An arginine near the end of a helix was the landmark of this site, on a putative DeoR-type transcriptional regulator from Pseudomonadota. Such a side chain offers a binder two surfaces: a long hydrocarbon stem to pack against and a charged tip that donates hydrogen bonds. Around it lay a largely polar, helical face, rich in glutamine and glutamate. The binder was a nanobody of 113 residues, numbered here sequentially along the chain and not by an antibody scheme. Every structure and every effect on binding described here was computed, not measured.

The target sequence, possibly one domain of the protein: MLASQRKQQILQILTEEKQVMSGELSQRFNVSEDSIRRDLRELAAEGKLQRVHGGALPVSAAIAPIETRKACRSPPSRRSPAPPPP

The starting nanobody: DVQLVESGGGLVQPGGSLRLSCAASESISSMAMLAWYRQGPGEQRELVAVIFSLGNTNYADSVKGRFTISRDNAKNMVYLLMSNLRPEDTAVYYCNRSSSEPWGQGTQVTVSS

Backbone model:
Amino acid sequence: MLASQRKQQILQILTEEKQVMSGELSQRFNVSEDSIRRDLRELAAEGKLQRVHGGALPVSAAIAPIETRKACRSPPSRRSPAPPPP
Amino acid sequence: DVQLVESGGGLVQPGGSLRLSCAASESISSMAMLAWYRQGPGEQRELVAVIFSLGNTNYADSVKGRFTISRDNAKNMVYLLMSNLRPEDTAVYYCNRSSSEPWGQGTQVTVSS
Repeated sequence: MLASQRKQQILQILTEEKQVMSGELSQRFNVSEDSIRRDLRELAAEGKLQRVHGGALPVSAAIAPIETRKACRSPPSRRSPAPPPP
Repeated sequence: DVQLVESGGGLVQPGGSLRLSCAASESISSMAMLAWYRQGPGEQRELVAVIFSLGNTNYADSVKGRFTISRDNAKNMVYLLMSNLRPEDTAVYYCNRSSSEPWGQGTQVTVSS
């Protein structure tokens, strides 16, 4: 599989999961974590995601999926359910 | 909300074969990936096989050459064909589109010698 194809699949995963971690991607794609980190750096340079420690997030909350609001979704976890102020 | 329901598990002798099925409540053709995981008694859940939207696959080293993941987009089904089963393959098998919740009930595979 070409690195360009892997980068597109990473973006598809990020769209669905709302964050990606380089260790998990390394296991899923069976490539080194350094290869995944290089892919994330290249995608960030293209403006397609933002890098964080150990992984990546979608570009800014302003493009987040509809948080219109019913509460869509939300990242589960440790966050309070309150929406951000307008 | 996509629901993924696993089936096809059972009791089998070492060296035997089983095919697990995963039925999806929505179209799988646009999902970025689908994967099988397993969790043995007292163990952590581990990735077994993955199939990506382009059709490429990867496998855990412990099952490579013995297991085959595939999908049928028209039926919204993902399969895991398991051959040459070993006692250490005994686990609950889960189908998931990610590596986190939600998880289905899974399907039990028991390989007894």

The arginine was target R28. In the starting model, binder M33 of CDR1, L47 of the framework, and V50 and F52 of CDR2 all packed against it. CDR2 also reached target M1, Q5, Q9, Q12, F29 and N30, while CDR3 faced the glutamates E16, E17 and E24. Binder A32 rested on target Q12 and I13 and hydrogen-bonded through its backbone to E16. Each variant was built on the template, meaning the best design up to that point, and compared with it.

The first variant, N58L, ranked far worse. In CDR2, binder N58 had hydrogen-bonded to the backbone of target R28 and F29 and packed against F29 and N30. With leucine, the nanobody could not be placed with confidence. Leucine is close to asparagine in size but has no polar group, so it probably left the backbone at the end of the helix without a partner.

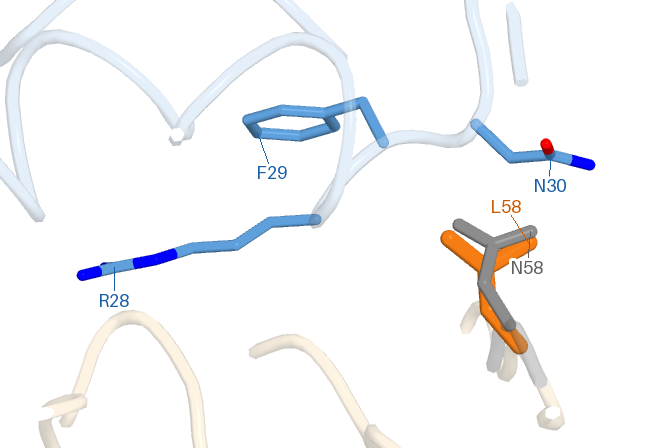
N58L beside target R28, F29 and N30, with the old side chain in gray, the new one in orange and target residues in blue. Throughout, dashed lines are the polar contacts of just the one model drawn; the text counts only contacts that most of the models share.

M33F/S53I came out far behind in the prediction. Binder M33 had lain against target R28, and S53 in CDR2 had hydrogen-bonded to Q12. The pair exchanged a flexible chain for a rigid ring and a hydroxyl for a branched hydrocarbon. No reliable model of the complex emerged, and the loss could not be assigned to either mutation.

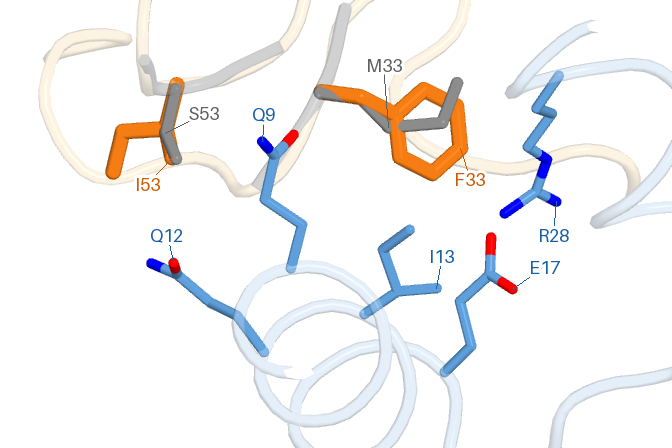
M33F/S53I with target Q9, Q12, I13, E17 and R28.

S99V, in CDR3, also ranked far worse. The binder's serine had hydrogen-bonded to both E24 and R28 of the target, whereas valine only grazed those residues and E17. A hydroxyl can donate a hydrogen bond to a carboxylate while accepting one from an arginine. Valine can do neither, which was the likely source of the penalty.

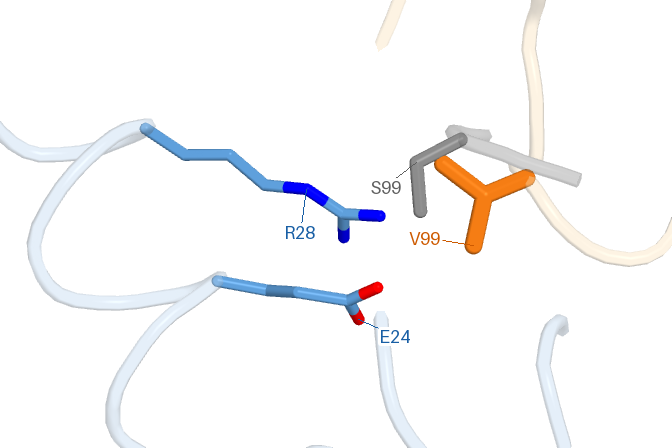
S99V with target E24 and R28.

V50P ranked better and became the template. Binder V50 had packed against target R28, and proline did the same, so the contacts alone did not explain the gain. The compact ring may have fitted the arginine stem more closely, or its constraint on the backbone may have steadied the start of CDR2.

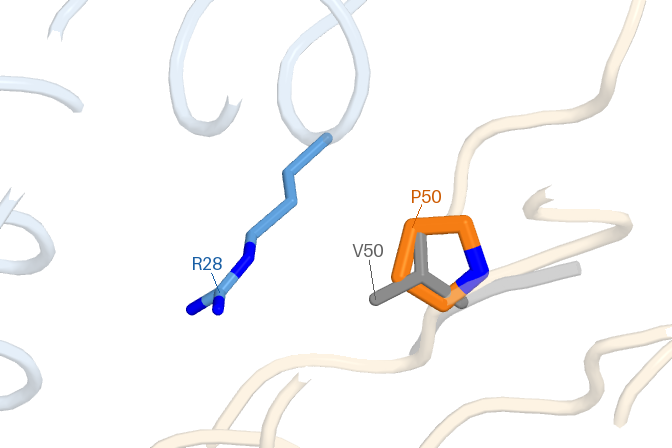
V50P next to target R28.

Tried again with P50 in place, M33F/S53I ranked worse, although this time the complex could be modelled. Binder F33 kept the contact with target R28 and added I13, but I53 merely brushed Q9 and Q12 where serine had made a hydrogen bond. Elsewhere, binder L54 gained a contact with target Q5, while L47 came away from Q27 and R28 and N56 lost its hydrogen bond to Q9. The bulkier pair seemed to have disturbed the seating of its neighbors, at a cost the new packing did not repay.

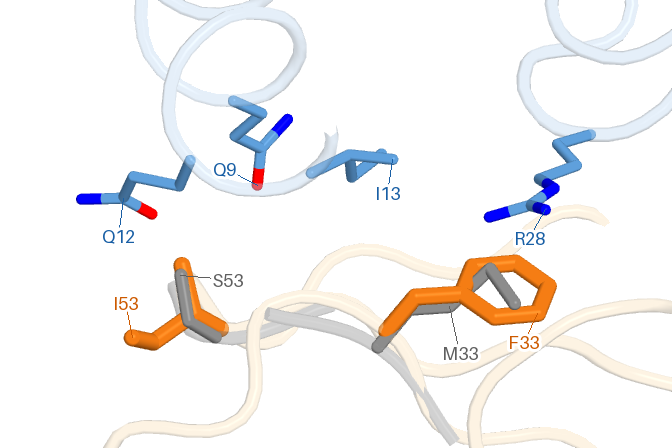
M33F/S53I with target Q9, Q12, I13 and R28.

With P50S/F52S, the prediction fell far behind the template and gave no dependable pose. Binder P50 had packed on target R28, and the ring of F52 had spanned Q9, R28 and F29. Two serines would have stripped much of the nonpolar surface from the middle of the interface, though their separate effects were not resolved.

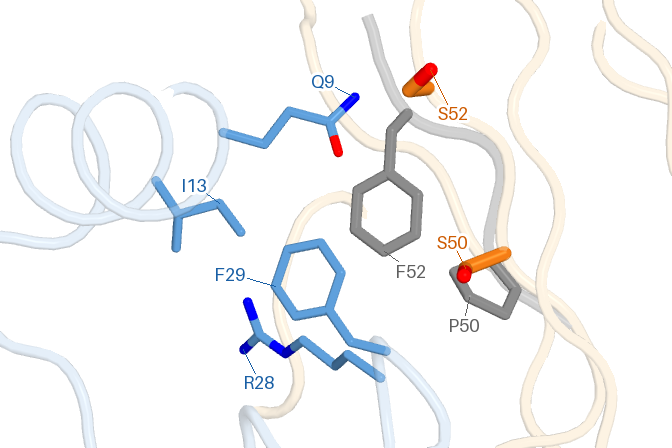
P50S/F52S laid onto the earlier design's pose, with target Q9, I13, R28 and F29.

The CDR3 variant S98D/S99H ranked far worse. Binder S98 had sat against target E17, and S99 had linked E24 and R28. No convincing complex was obtained with the replacements. Aspartate would have brought a negative charge up to a glutamate, and histidine a ring into a space previously filled by a hydroxyl. Either could have been responsible.

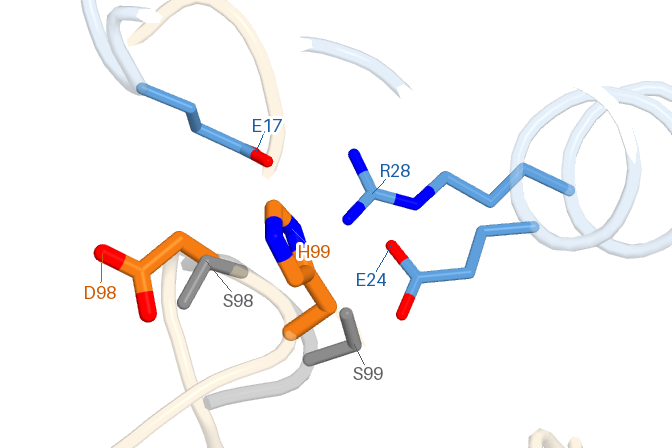
S98D/S99H laid onto the earlier design's pose, with target E17, E24 and R28.

F52L/R97F likewise came out far behind, with the nanobody's position left uncertain. Leucine offered a smaller, nonplanar substitute for the binder ring that had touched target Q9, R28 and F29. In CDR3, phenylalanine removed the charge with which R97 had formed a salt bridge to target E16. Two quite different interactions were thus altered at once.

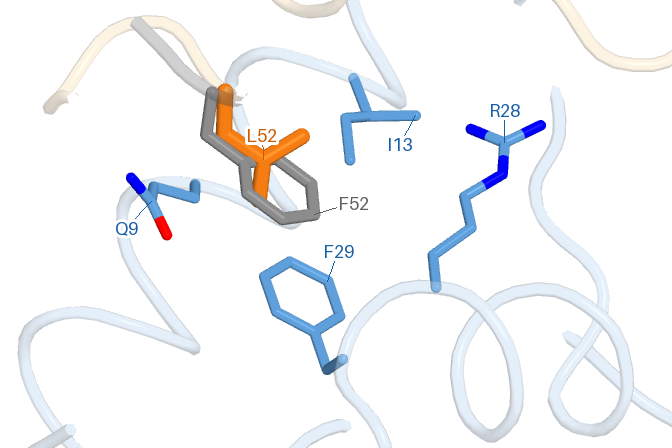
The F52L mutation laid onto the earlier design's pose, with target Q9, I13, R28 and F29.

R97Y on its own ranked far worse. The salt bridge to target E16 disappeared, the tyrosine made only glancing contact with E17, and the binder shifted on the target. This suggested that the long, positively charged side chain had helped to fix the nanobody's position against the acidic patch, a role that a neutral phenol did not fill.

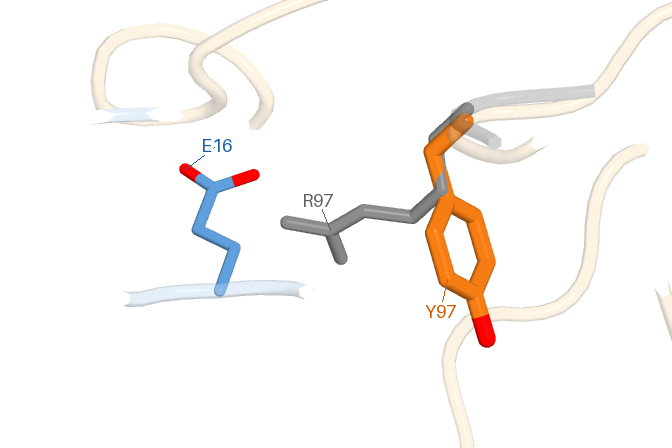
R97Y with target E16.

S53R/N58T came out ahead in the prediction and was carried forward, together with P50, as the new template. Binder R53 packed against target Q12 in place of the serine's hydrogen bond. T58 kept the hydrogen bond to the backbone of R28 and the packing on F29 and N30, though not the bond to the F29 backbone. Binder F52 now also reached target I13, and L54 touched Q5. Closer packing across CDR2 may have outweighed the lost hydrogen bonds, but neither mutation could be credited alone.

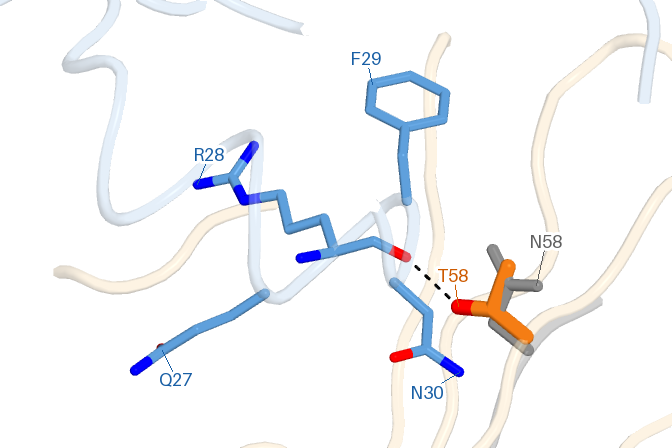
The N58T mutation with target Q27, R28, F29 and N30.

Against this template, F52L/T58D ranked far worse and yielded no trustworthy model. Binder F52 had been in contact with target Q9, I13, R28 and F29, and T58 had bonded to the R28 backbone. Aspartate is small and polar, but it normally cannot donate a hydrogen bond and would be repelled by the carbonyls at the end of a helix. Its effect could not be separated from the loss of the aromatic ring.

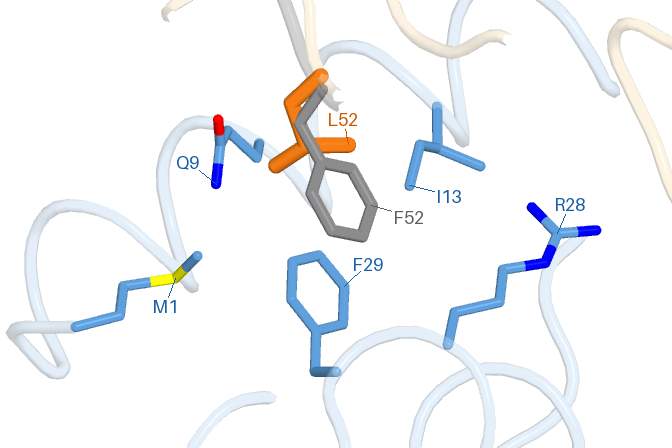
The F52L mutation laid onto the earlier design's pose, with target M1, Q9, I13, R28 and F29.

The single mutation F52T put the design far behind. Without the binder's phenylalanine against target Q9, I13, R28 and F29, the complex no longer took a well-defined form. Threonine was presumably too short to bridge these residues, which came from separate helices, and it offered no flat face for the arginine or the target's own phenylalanine.

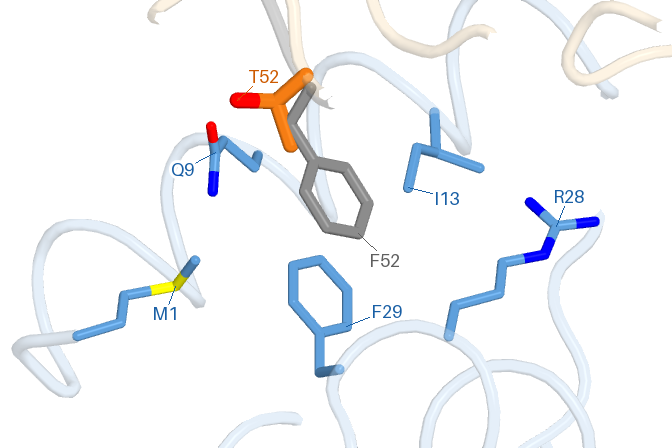
F52T laid onto the earlier design's pose, with target M1, Q9, I13, R28 and F29.

S99A ranked far worse, and its pose too was unreliable. Alanine removed only the oxygen through which the binder's serine could bond to target E24 and R28. Since a smaller side chain was unlikely to clash, this result, taken with the valine variant, pointed to the hydroxyl itself as the important feature.

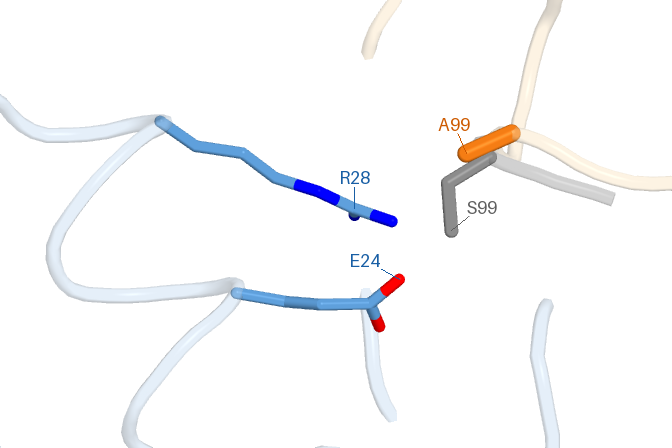
S99A laid onto the earlier design's pose, with target E24 and R28.

For N56L/S98R, the predicted ranking was again far worse. In CDR2, binder L56 still packed on target M1 but gave up the asparagine's hydrogen bond to Q9. R98 lay against target E17, as serine had, without forming the salt bridge that their charges might have suggested. Binder S99 lost its hydrogen bond to R28, L54 lost contact with Q5, and T58 with N30. The pair apparently loosened both loops and gained no new interaction in return.

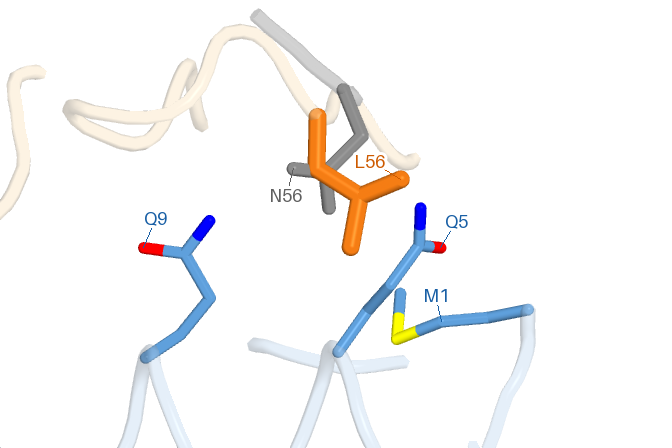
The N56L mutation with target M1, Q5 and Q9.

T58N/S99R came out far behind as well. The restored binder N58 made the same contacts as threonine, with the backbone of target R28 and with F29 and N30. R99 formed a salt bridge to E24, but the serine's link to R28 was gone, and binder A32 no longer packed against E16. Because asparagine had served in earlier templates, R99 was the likelier cause, perhaps through its bulk and its positive charge near target R28.

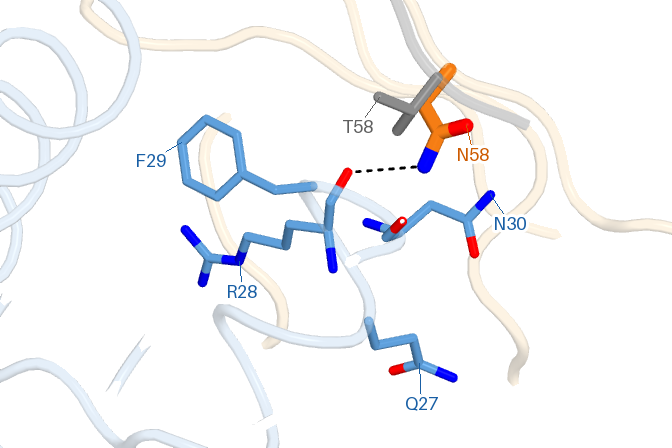
The T58N mutation with target Q27, R28, F29 and N30.

T58Y ranked far worse, leaving no credible placement for the nanobody. The binder's threonine had held a hydroxyl to the backbone of target R28 while packing on F29 and N30. Tyrosine also carries a hydroxyl, but at the far end of a rigid ring, probably too distant to make the same bond and too bulky for the space.

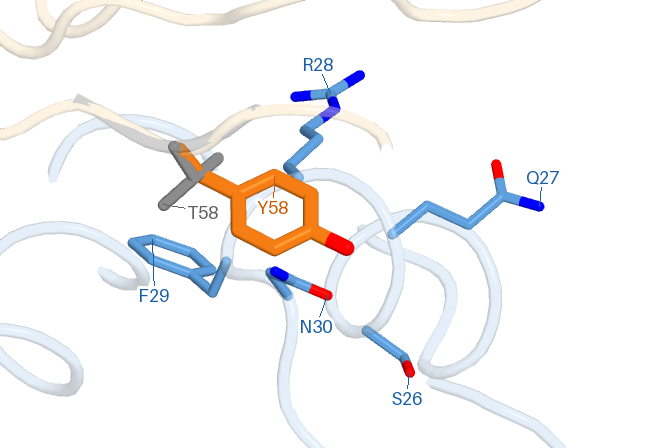
T58Y laid onto the earlier design's pose, with target S26, Q27, R28, F29 and N30.

L54M/R97S fell far behind in the prediction and produced no secure pose. Binder L54 in CDR2 had packed against target Q5 and Q9, and R97 had paired with E16. Methionine was a fairly conservative replacement, whereas serine had neither the reach nor the charge of arginine. The earlier R97Y result made the missing salt bridge a plausible explanation, without excluding a contribution from M54.

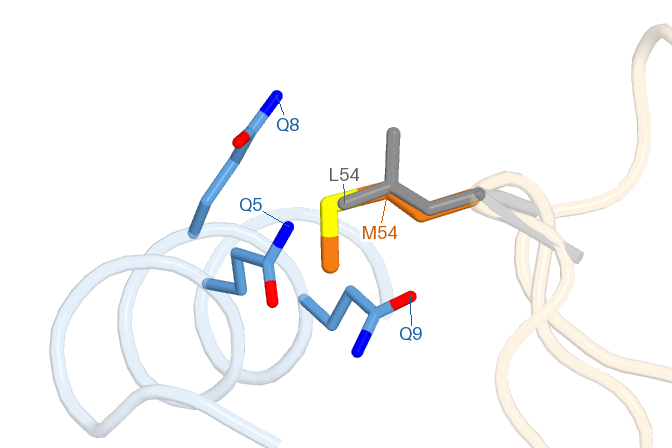
The L54M mutation laid onto the earlier design's pose, with target Q5, Q8 and Q9.

F52E ranked far worse. Glutamate might in principle have paired with target R28, but no well-supported complex was found. The binder's phenylalanine had also covered Q9, I13 and F29, and a carboxylate would be costly to bury among such neighbors. As with the other replacements here, the loss of a broad nonpolar surface was a likely factor.

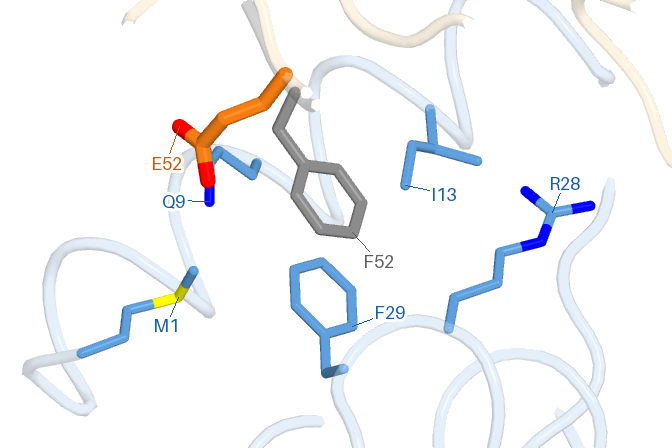
F52E laid onto the earlier design's pose, with target M1, Q9, I13, R28 and F29.

The best design overall was V50P/S53R/N58T, with all three mutations in CDR2. It ranked far better than the starting nanobody, and its interface was predicted with confidence.

Its sequence: DVQLVESGGGLVQPGGSLRLSCAASESISSMAMLAWYRQGPGEQRELVAPIFRLGNTTYADSVKGRFTISRDNAKNMVYLLMSNLRPEDTAVYYCNRSSSEPWGQGTQVTVSS

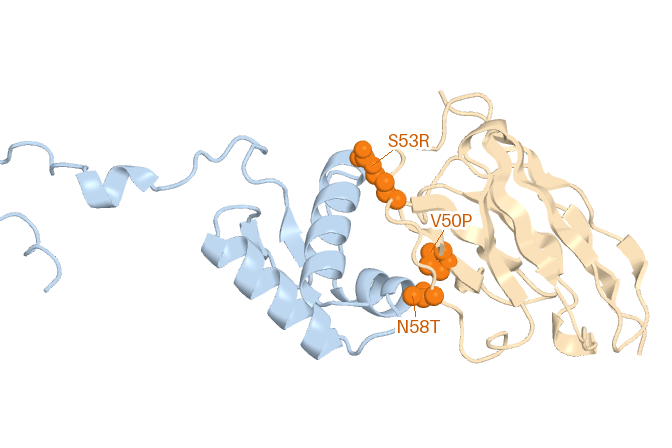
The final complex, with the target in pale blue, the binder in pale orange and the side chains that differ from the start as orange spheres.

The predictions favored a binder that enclosed target R28 with nonpolar side chains and met the surrounding polar groups precisely. At the center they favored phenylalanine at binder position 52, spanning target Q9, I13, R28 and F29, with proline preferred to valine at 50 and with M33 and L47 alongside. The polar anchors were a serine at 99 between target E24 and R28, an arginine at 97 paired with E16, and a small, neutral hydrogen-bond donor at 58, threonine or asparagine, for the R28 backbone. Arginine at 53 was favored in combination with T58. Binder M33, L54, N56 and S98 were changed only in pairs, so their individual requirements remained open.

The predictions argued against small or charged residues at 52, loss of the positive charge at 97, loss of the hydroxyl at 99, and nonpolar or bulky side chains at 58. Placing an arginine opposite one of the target's glutamates was not enough to help, since both variants that did so lost the hydrogen bond from position 99 to R28 and came out far behind.